The surface this nanobody covers on its target, a Knr4/Smi1-like domain-containing protein, spans neighbouring helices, a loop and the edge of a strand, with aromatic side chains set among acidic ones. All structures and binding changes here are computed predictions, not measurements.

Target sequence: MNKEEIRKNIHELEERLNIIFPQLYIDFLSEINDGDVFEIDNSGVSLYSYSDLEERNRTYQIRDYEPNYFMIGQDGDLGYFINTSNPKDNSIYSNDLGALGSLEMKKESASIFDFIGKTW

Starting nanobody: AVQLQASGGGFVQPGGSLRLSCAASGFTVDNNEMGWFRQAPGKEREFVSAIIGSLGLTYYADSVKGRFTISRDNSKNTVYLQMNSLRAEDTATYYCAALRSDSDSSGVYKVYWGQGTQVTVSS

At the start, the binder's CDR3 loop pairs its backbone with target Val37 and Glu39, while CDR1, CDR2 and the framework cover the helices around target Glu31 and Phe113. Each trial mutates the binder's parent sequence, the best design so far, and is compared with it.

Trial 1: What does Gly107Trp do in CDR3?

Result: It is predicted to diminish binding. Gly107 makes a backbone hydrogen bond with target Val37, and a bulky ring may fit poorly there. The mutant cannot be placed reliably, so the cause is uncertain.

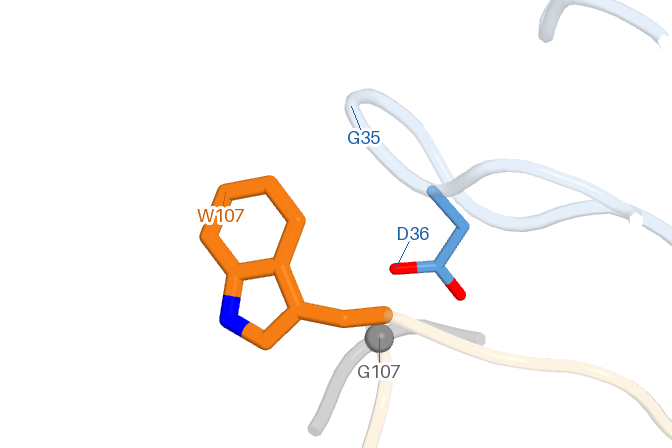
Gly107Trp near target Gly35 and Asp36, with the old side chain gray, the new one orange and target residues blue. These views use one predicted model apiece and draw its polar contacts as dashes; the text goes by what most predictions agree on, which may be fewer bonds.

Trial 2: How does Leu99Asp/Tyr109Arg fare, also in CDR3?

Result: Predicted binding is far weaker. Leu99 lies against target Phe28, Glu31 and Phe38, and Tyr109 against target Ile32, Asn33, Asp36 and Phe38. No dependable pose emerges, but burying charges on this partly oily patch is probably costly.

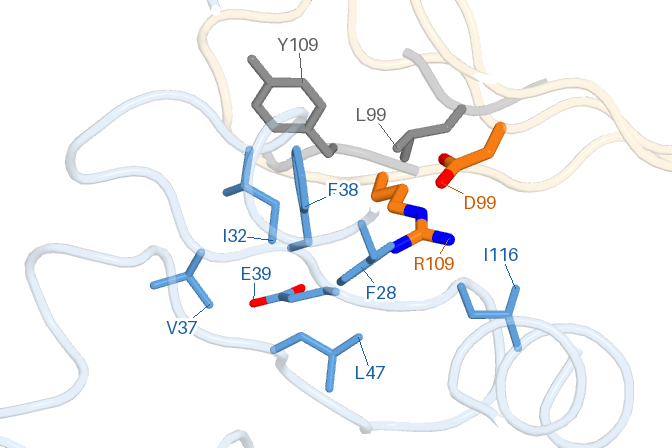
Leu99Asp/Tyr109Arg with target Phe28, Ile32 and Phe38.

Trial 3: What about Leu99Glu alone?

Result: The mutation is expected to hurt. Its pose is uncertain, but a carboxylate seems a poor substitute for leucine between the target's phenylalanines and acidic Glu31.

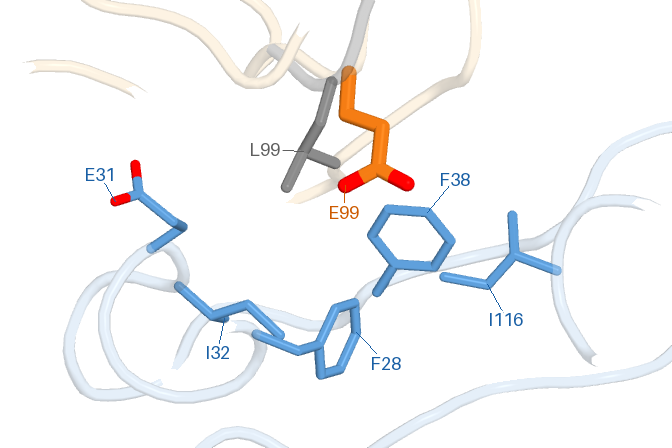
Leu99Glu with target Phe28, Glu31 and Phe38.

Trial 4: What happens with Glu33Gly/Tyr109Met?

Result: The pair is predicted to boost binding greatly, and it becomes the parent sequence. In CDR1, Glu33 presses against target Glu31 and Phe113; Gly33 instead hydrogen-bonds to that glutamate through its backbone, plausibly relieving repulsion between acids. Met109 gives up tyrosine's hydrogen bonds to target Asn33 but keeps the packing and strand pairing, while binder Ser101 gains a bond to that asparagine. Neither mutation can be credited alone.

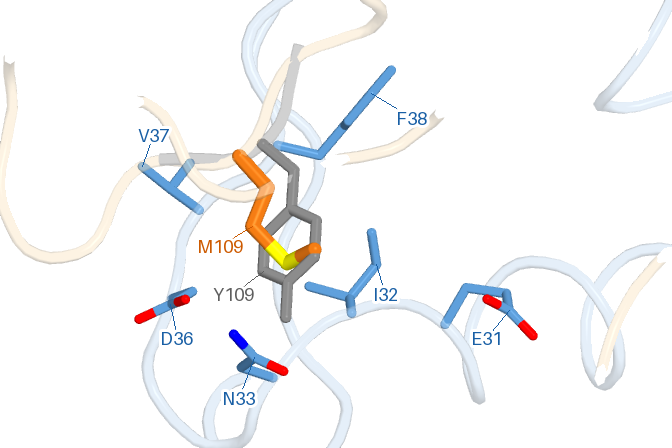
Tyr109Met with target Ile32, Asn33, Asp36 and Phe38.

Trial 5: What is the effect of Gly33Arg/Lys110Phe?

Result: It is predicted to destabilize the complex severely, and no trustworthy pose is found. Arginine may crowd the spot where Gly33 bonds to target Glu31, and phenylalanine cannot make Lys110's salt bridge to target Asp41.

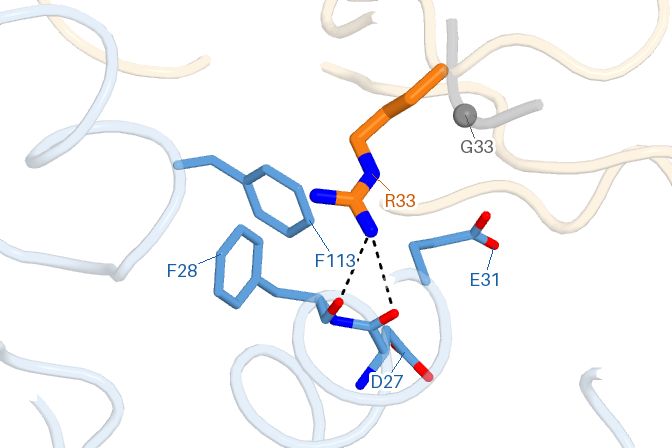
Gly33Arg with target Asp27, Phe28, Glu31 and Phe113.

Trial 6: How does CDR3 respond to Met109His/Lys110Tyr?

Result: Predicted binding is much weaker. His109 retains methionine's contacts and adds hydrogen bonds to target Asn33 and Asp36. Tyr110 rests on target Glu39, abandoning the salt bridge to target Asp41. That loss, with packing shifts elsewhere, may outweigh the new bonds.

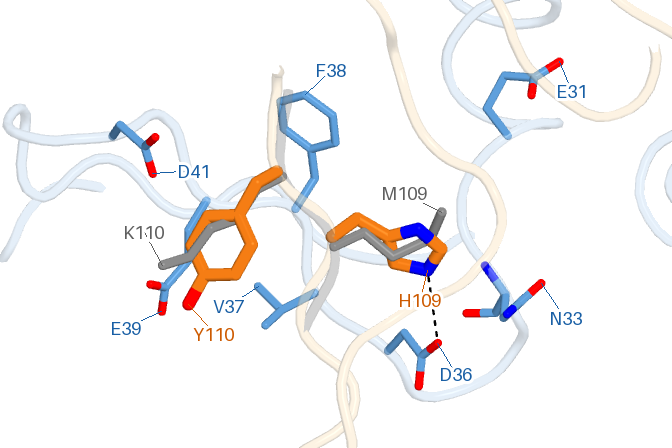
Met109His/Lys110Tyr with target Asn33, Asp36, Glu39 and Asp41.

Trial 7: What does Asn31Asp/Ser54Arg do in CDR1 and CDR2?

Result: Predicted binding is about the same, so the parent sequence stays. Binder position 31 bonds to target Lys3 through its backbone with either side chain. Ser54 only grazes target Glu4, and Arg54 finds no lasting partner.

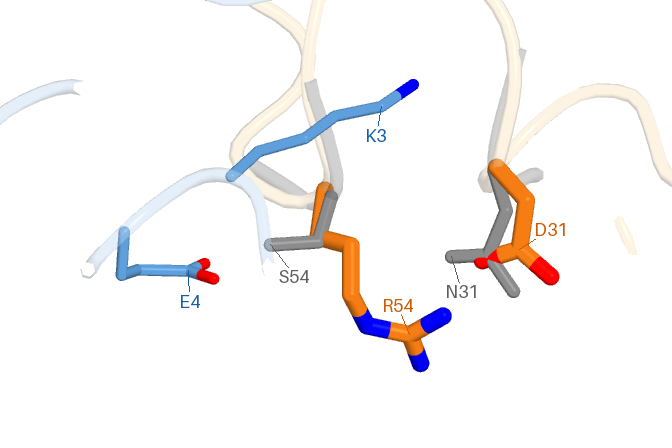
Asn31Asp/Ser54Arg with target Lys3 and Glu4.

Trial 8: What about Asn32His in CDR1?

Result: It is expected to make little difference and is not kept. Both residues merely brush target Lys3 and Glu31, so there seems little to gain or lose.

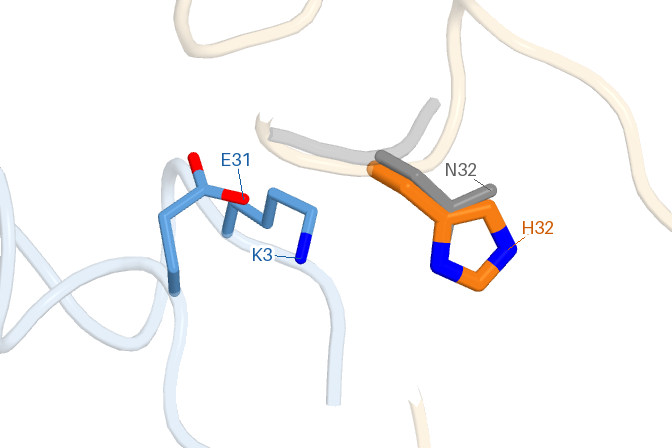
Asn32His with target Lys3 and Glu31.

Trial 9: How does Ile52Tyr/Gly107Lys fare?

Result: The pair is expected to hurt badly. In CDR2, Tyr52 sits against target Glu31 as isoleucine does. Lys107 keeps the backbone bond to target Val37 and adds contact with target Asp36. Binder Leu99 loses target Ile32, and binder Ser101 its bond to target Asn33, but these shifts hardly explain so large a drop.

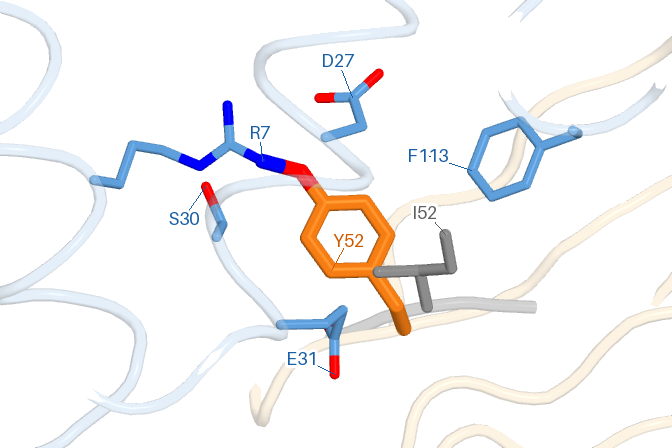
Ile52Tyr with target Asp27, Glu31 and Phe113.

Trial 10: What follows from Leu99Ala/Met109Tyr?

Result: It is predicted to diminish binding sharply. Leu99 reaches target Glu31, Ile32 and Phe38, whereas alanine reaches only the last. Tyr109 adds hydrogen bonds to target Glu31 and Asn33, but binder Gly33 and Ser101 lose theirs. An underfilled hydrophobic patch is a likely contributor.

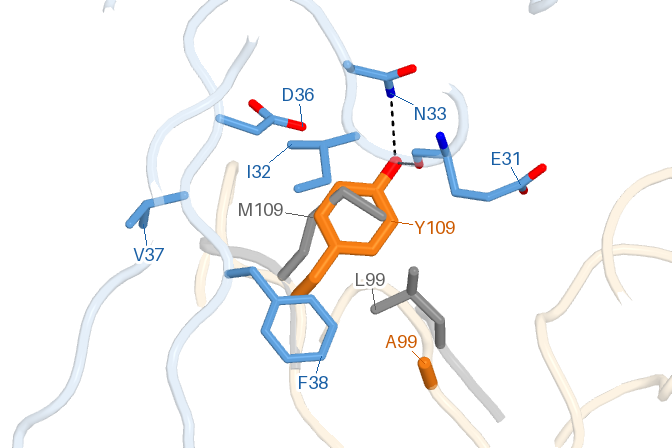
Leu99Ala/Met109Tyr with target Glu31, Ile32, Asn33 and Phe38.

Trial 11: What does Leu57Ile do in CDR2?

Result: Predicted binding is stronger, and the mutation joins the parent sequence. Leucine skims target Arg7; isoleucine skims target Asp27 as well. Binder Ala50 gains contact with target Phe113, while binder Leu99 and Trp113 lose target Ile32 and Trp120, respectively. The contacts offer no clear explanation.

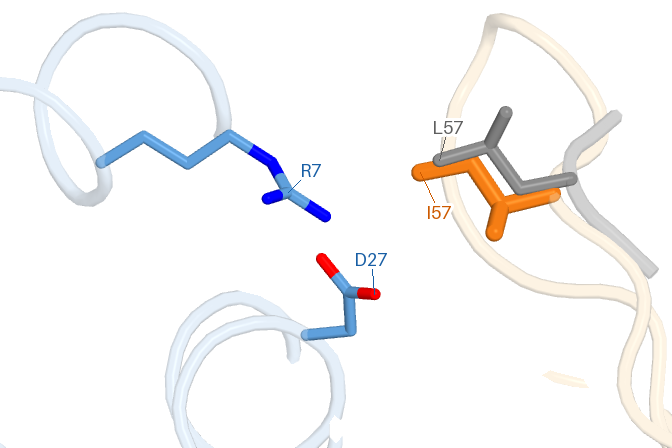
Leu57Ile with target Arg7 and Asp27.

Trial 12: What happens with Ile57Lys/Met109Gln?

Result: Predicted binding is essentially unchanged, and the parent sequence stands. Lys57 turns a glancing contact with target Asp27 into a salt bridge. Gln109 hydrogen-bonds to the backbone of target Glu31 and Asn33 but lacks methionine's contact with target Phe38. Polar gains may offset lost packing.

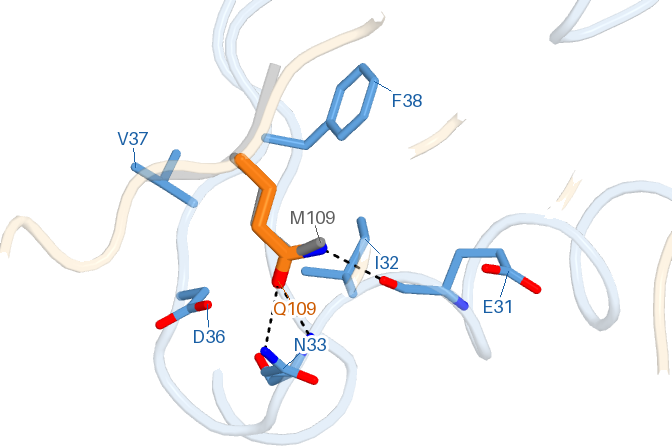
Met109Gln with target Glu31, Asn33 and Phe38.

Trial 13: What is the effect of Ile52Leu/Ser105Arg?

Result: It is predicted to stabilize the complex, and both mutations are carried forward. Leu52 keeps isoleucine's contacts with target Asp27 and Glu31 and also reaches target Phe113. In CDR3, Arg105 replaces an unengaged serine and forms a salt bridge with target Glu39. Better packing, complementary charge or both could be responsible.

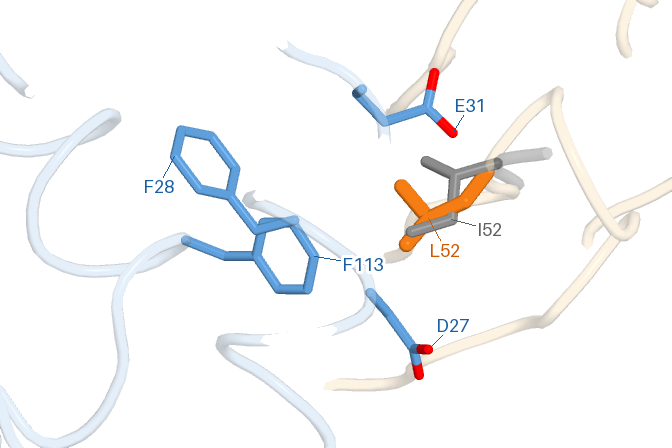
Ile52Leu with target Asp27, Glu31 and Phe113.

Trial 14: How does Ile57Glu/Gly107Ile fare?

Result: Predicted binding is weaker. Ile57 rests against target Asp27; Glu57 bridges to target Arg7 but brings its negative charge near that aspartate, which may cancel the benefit. Ile107 keeps the backbone bond and adds contact with target Asp36, while binder Ala50 loses target Phe113.

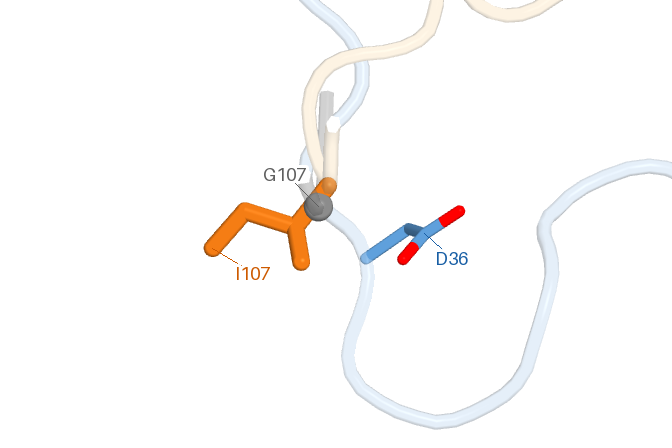
Gly107Ile with target Asp36.

Trial 15: How does CDR2 respond to Leu52Phe/Gly53Arg?

Result: The pair is expected to hurt. Phe52 has the same partners as leucine, and Arg53 adds a salt bridge to glycine's backbone bond with target Glu31. However, binder Asn31 and Arg45 lose hydrogen bonds to target Lys3 and Gly117, respectively, suggesting that the extra bulk shifts the binder.

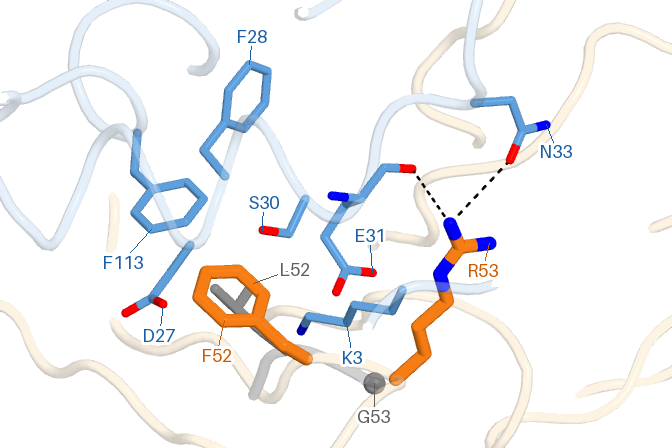
Leu52Phe/Gly53Arg with target Lys3, Asp27, Glu31 and Phe113.

Trial 16: What about Ser54Gln in CDR2?

Result: Predicted binding holds level, and the mutation is not kept. Neither side chain engages the target consistently.

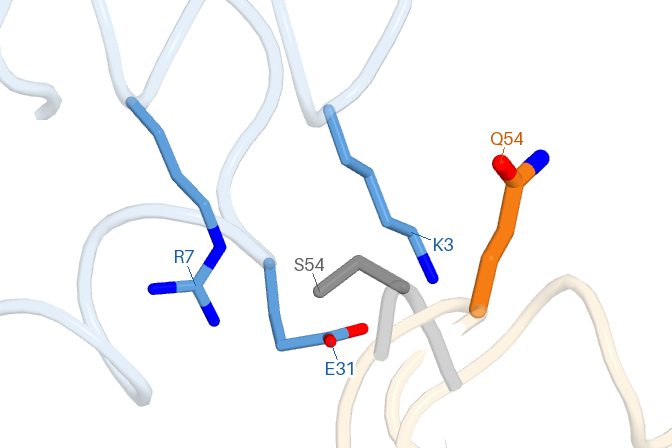
Ser54Gln with target Lys3, Arg7 and Glu31.

Trial 17: What follows from Leu99Lys/Met109Tyr?

Result: It is predicted to destabilize the complex greatly. Lys99 bonds to the backbone of target Glu31 but loses leucine's contacts with target Phe28 and Ile32. Tyr109 adds hydrogen bonds to target Asn33 and Asp36, while binder Asn31 and Gly33 lose their backbone bonds. The new polar contacts apparently cannot cover these losses.

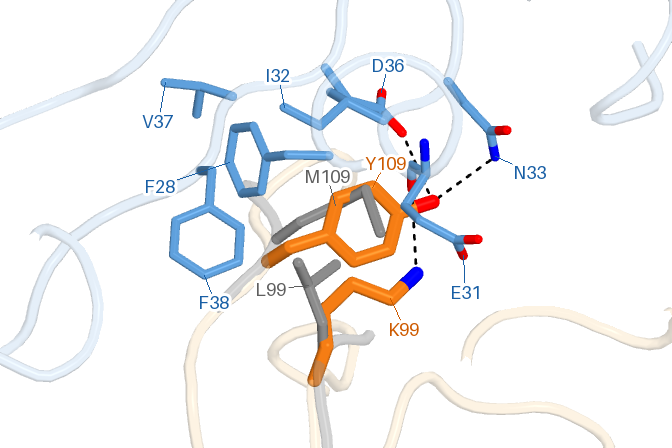
Leu99Lys/Met109Tyr with target Phe28, Glu31, Ile32 and Phe38.

Trial 18: What does Leu52Lys/Gly53Gln do?

Result: It is predicted to diminish binding. Lys52 trades leucine's packing for a hydrogen bond to target Ser30 and sits near target Arg7, which probably repels it. Gln53 leans on target Lys3 and loses glycine's backbone bond to target Glu31.

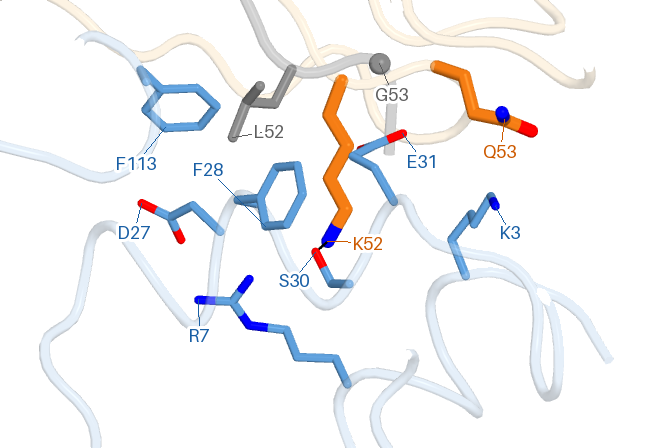
Leu52Lys/Gly53Gln with target Lys3, Arg7, Ser30 and Glu31.

The best design overall comes from trial 13 and carries Glu33Gly/Ile52Leu/Leu57Ile/Ser105Arg/Tyr109Met. Its predicted binding is far stronger than the starting nanobody's, and its interface is modelled with confidence.

Final nanobody: AVQLQASGGGFVQPGGSLRLSCAASGFTVDNNGMGWFRQAPGKEREFVSAILGSLGITYYADSVKGRFTISRDNSKNTVYLQMNSLRAEDTATYYCAALRSDSDRSGVMKVYWGQGTQVTVSS

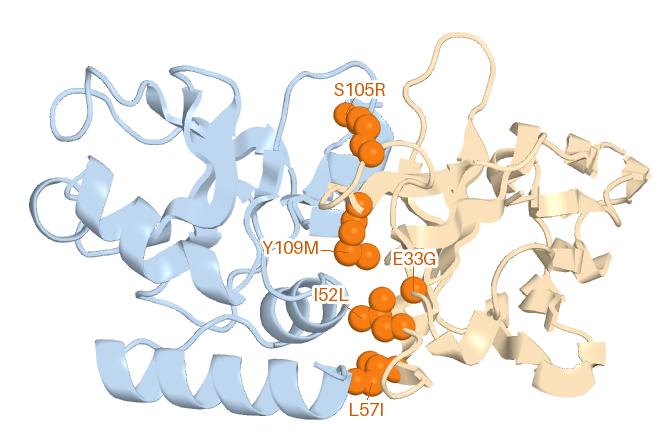
The whole final complex, target pale blue and binder pale orange, with side chains that differ from the start as orange spheres.

Against this target, the predictions favor an aliphatic centre: binder Leu99 on target Phe28, Ile32 and Phe38, binder Met109 beside it, and binder Leu52 reaching target Phe113. Around them, binder Phe47, Ala50 and Tyr59 also cover that phenylalanine, and isoleucine is preferred to leucine at binder position 57. Positions 52 and 109 change only in paired mutations, so their preferences are less certain.

The predictions also favor close backbone contact, with glycines at binder positions 33 and 53 bonding to target Glu31, and binder Gly107 and Met109 pairing with the target strand. Positive charge fits along that edge, where binder Arg105 and Lys110 meet target Glu39 and Asp41. Binder positions 31, 32 and 54 tolerate the mutations tried.

The predictions argue against a charged or tiny side chain at binder position 99, bulk at 33, 53 or 107, aromatic rings or lysine at 52, aromatic replacements for Lys110, and acids facing target Asp27 or Glu31. Extra hydrogen bonds or salt bridges are not expected to help when they cost existing packing and backbone contacts.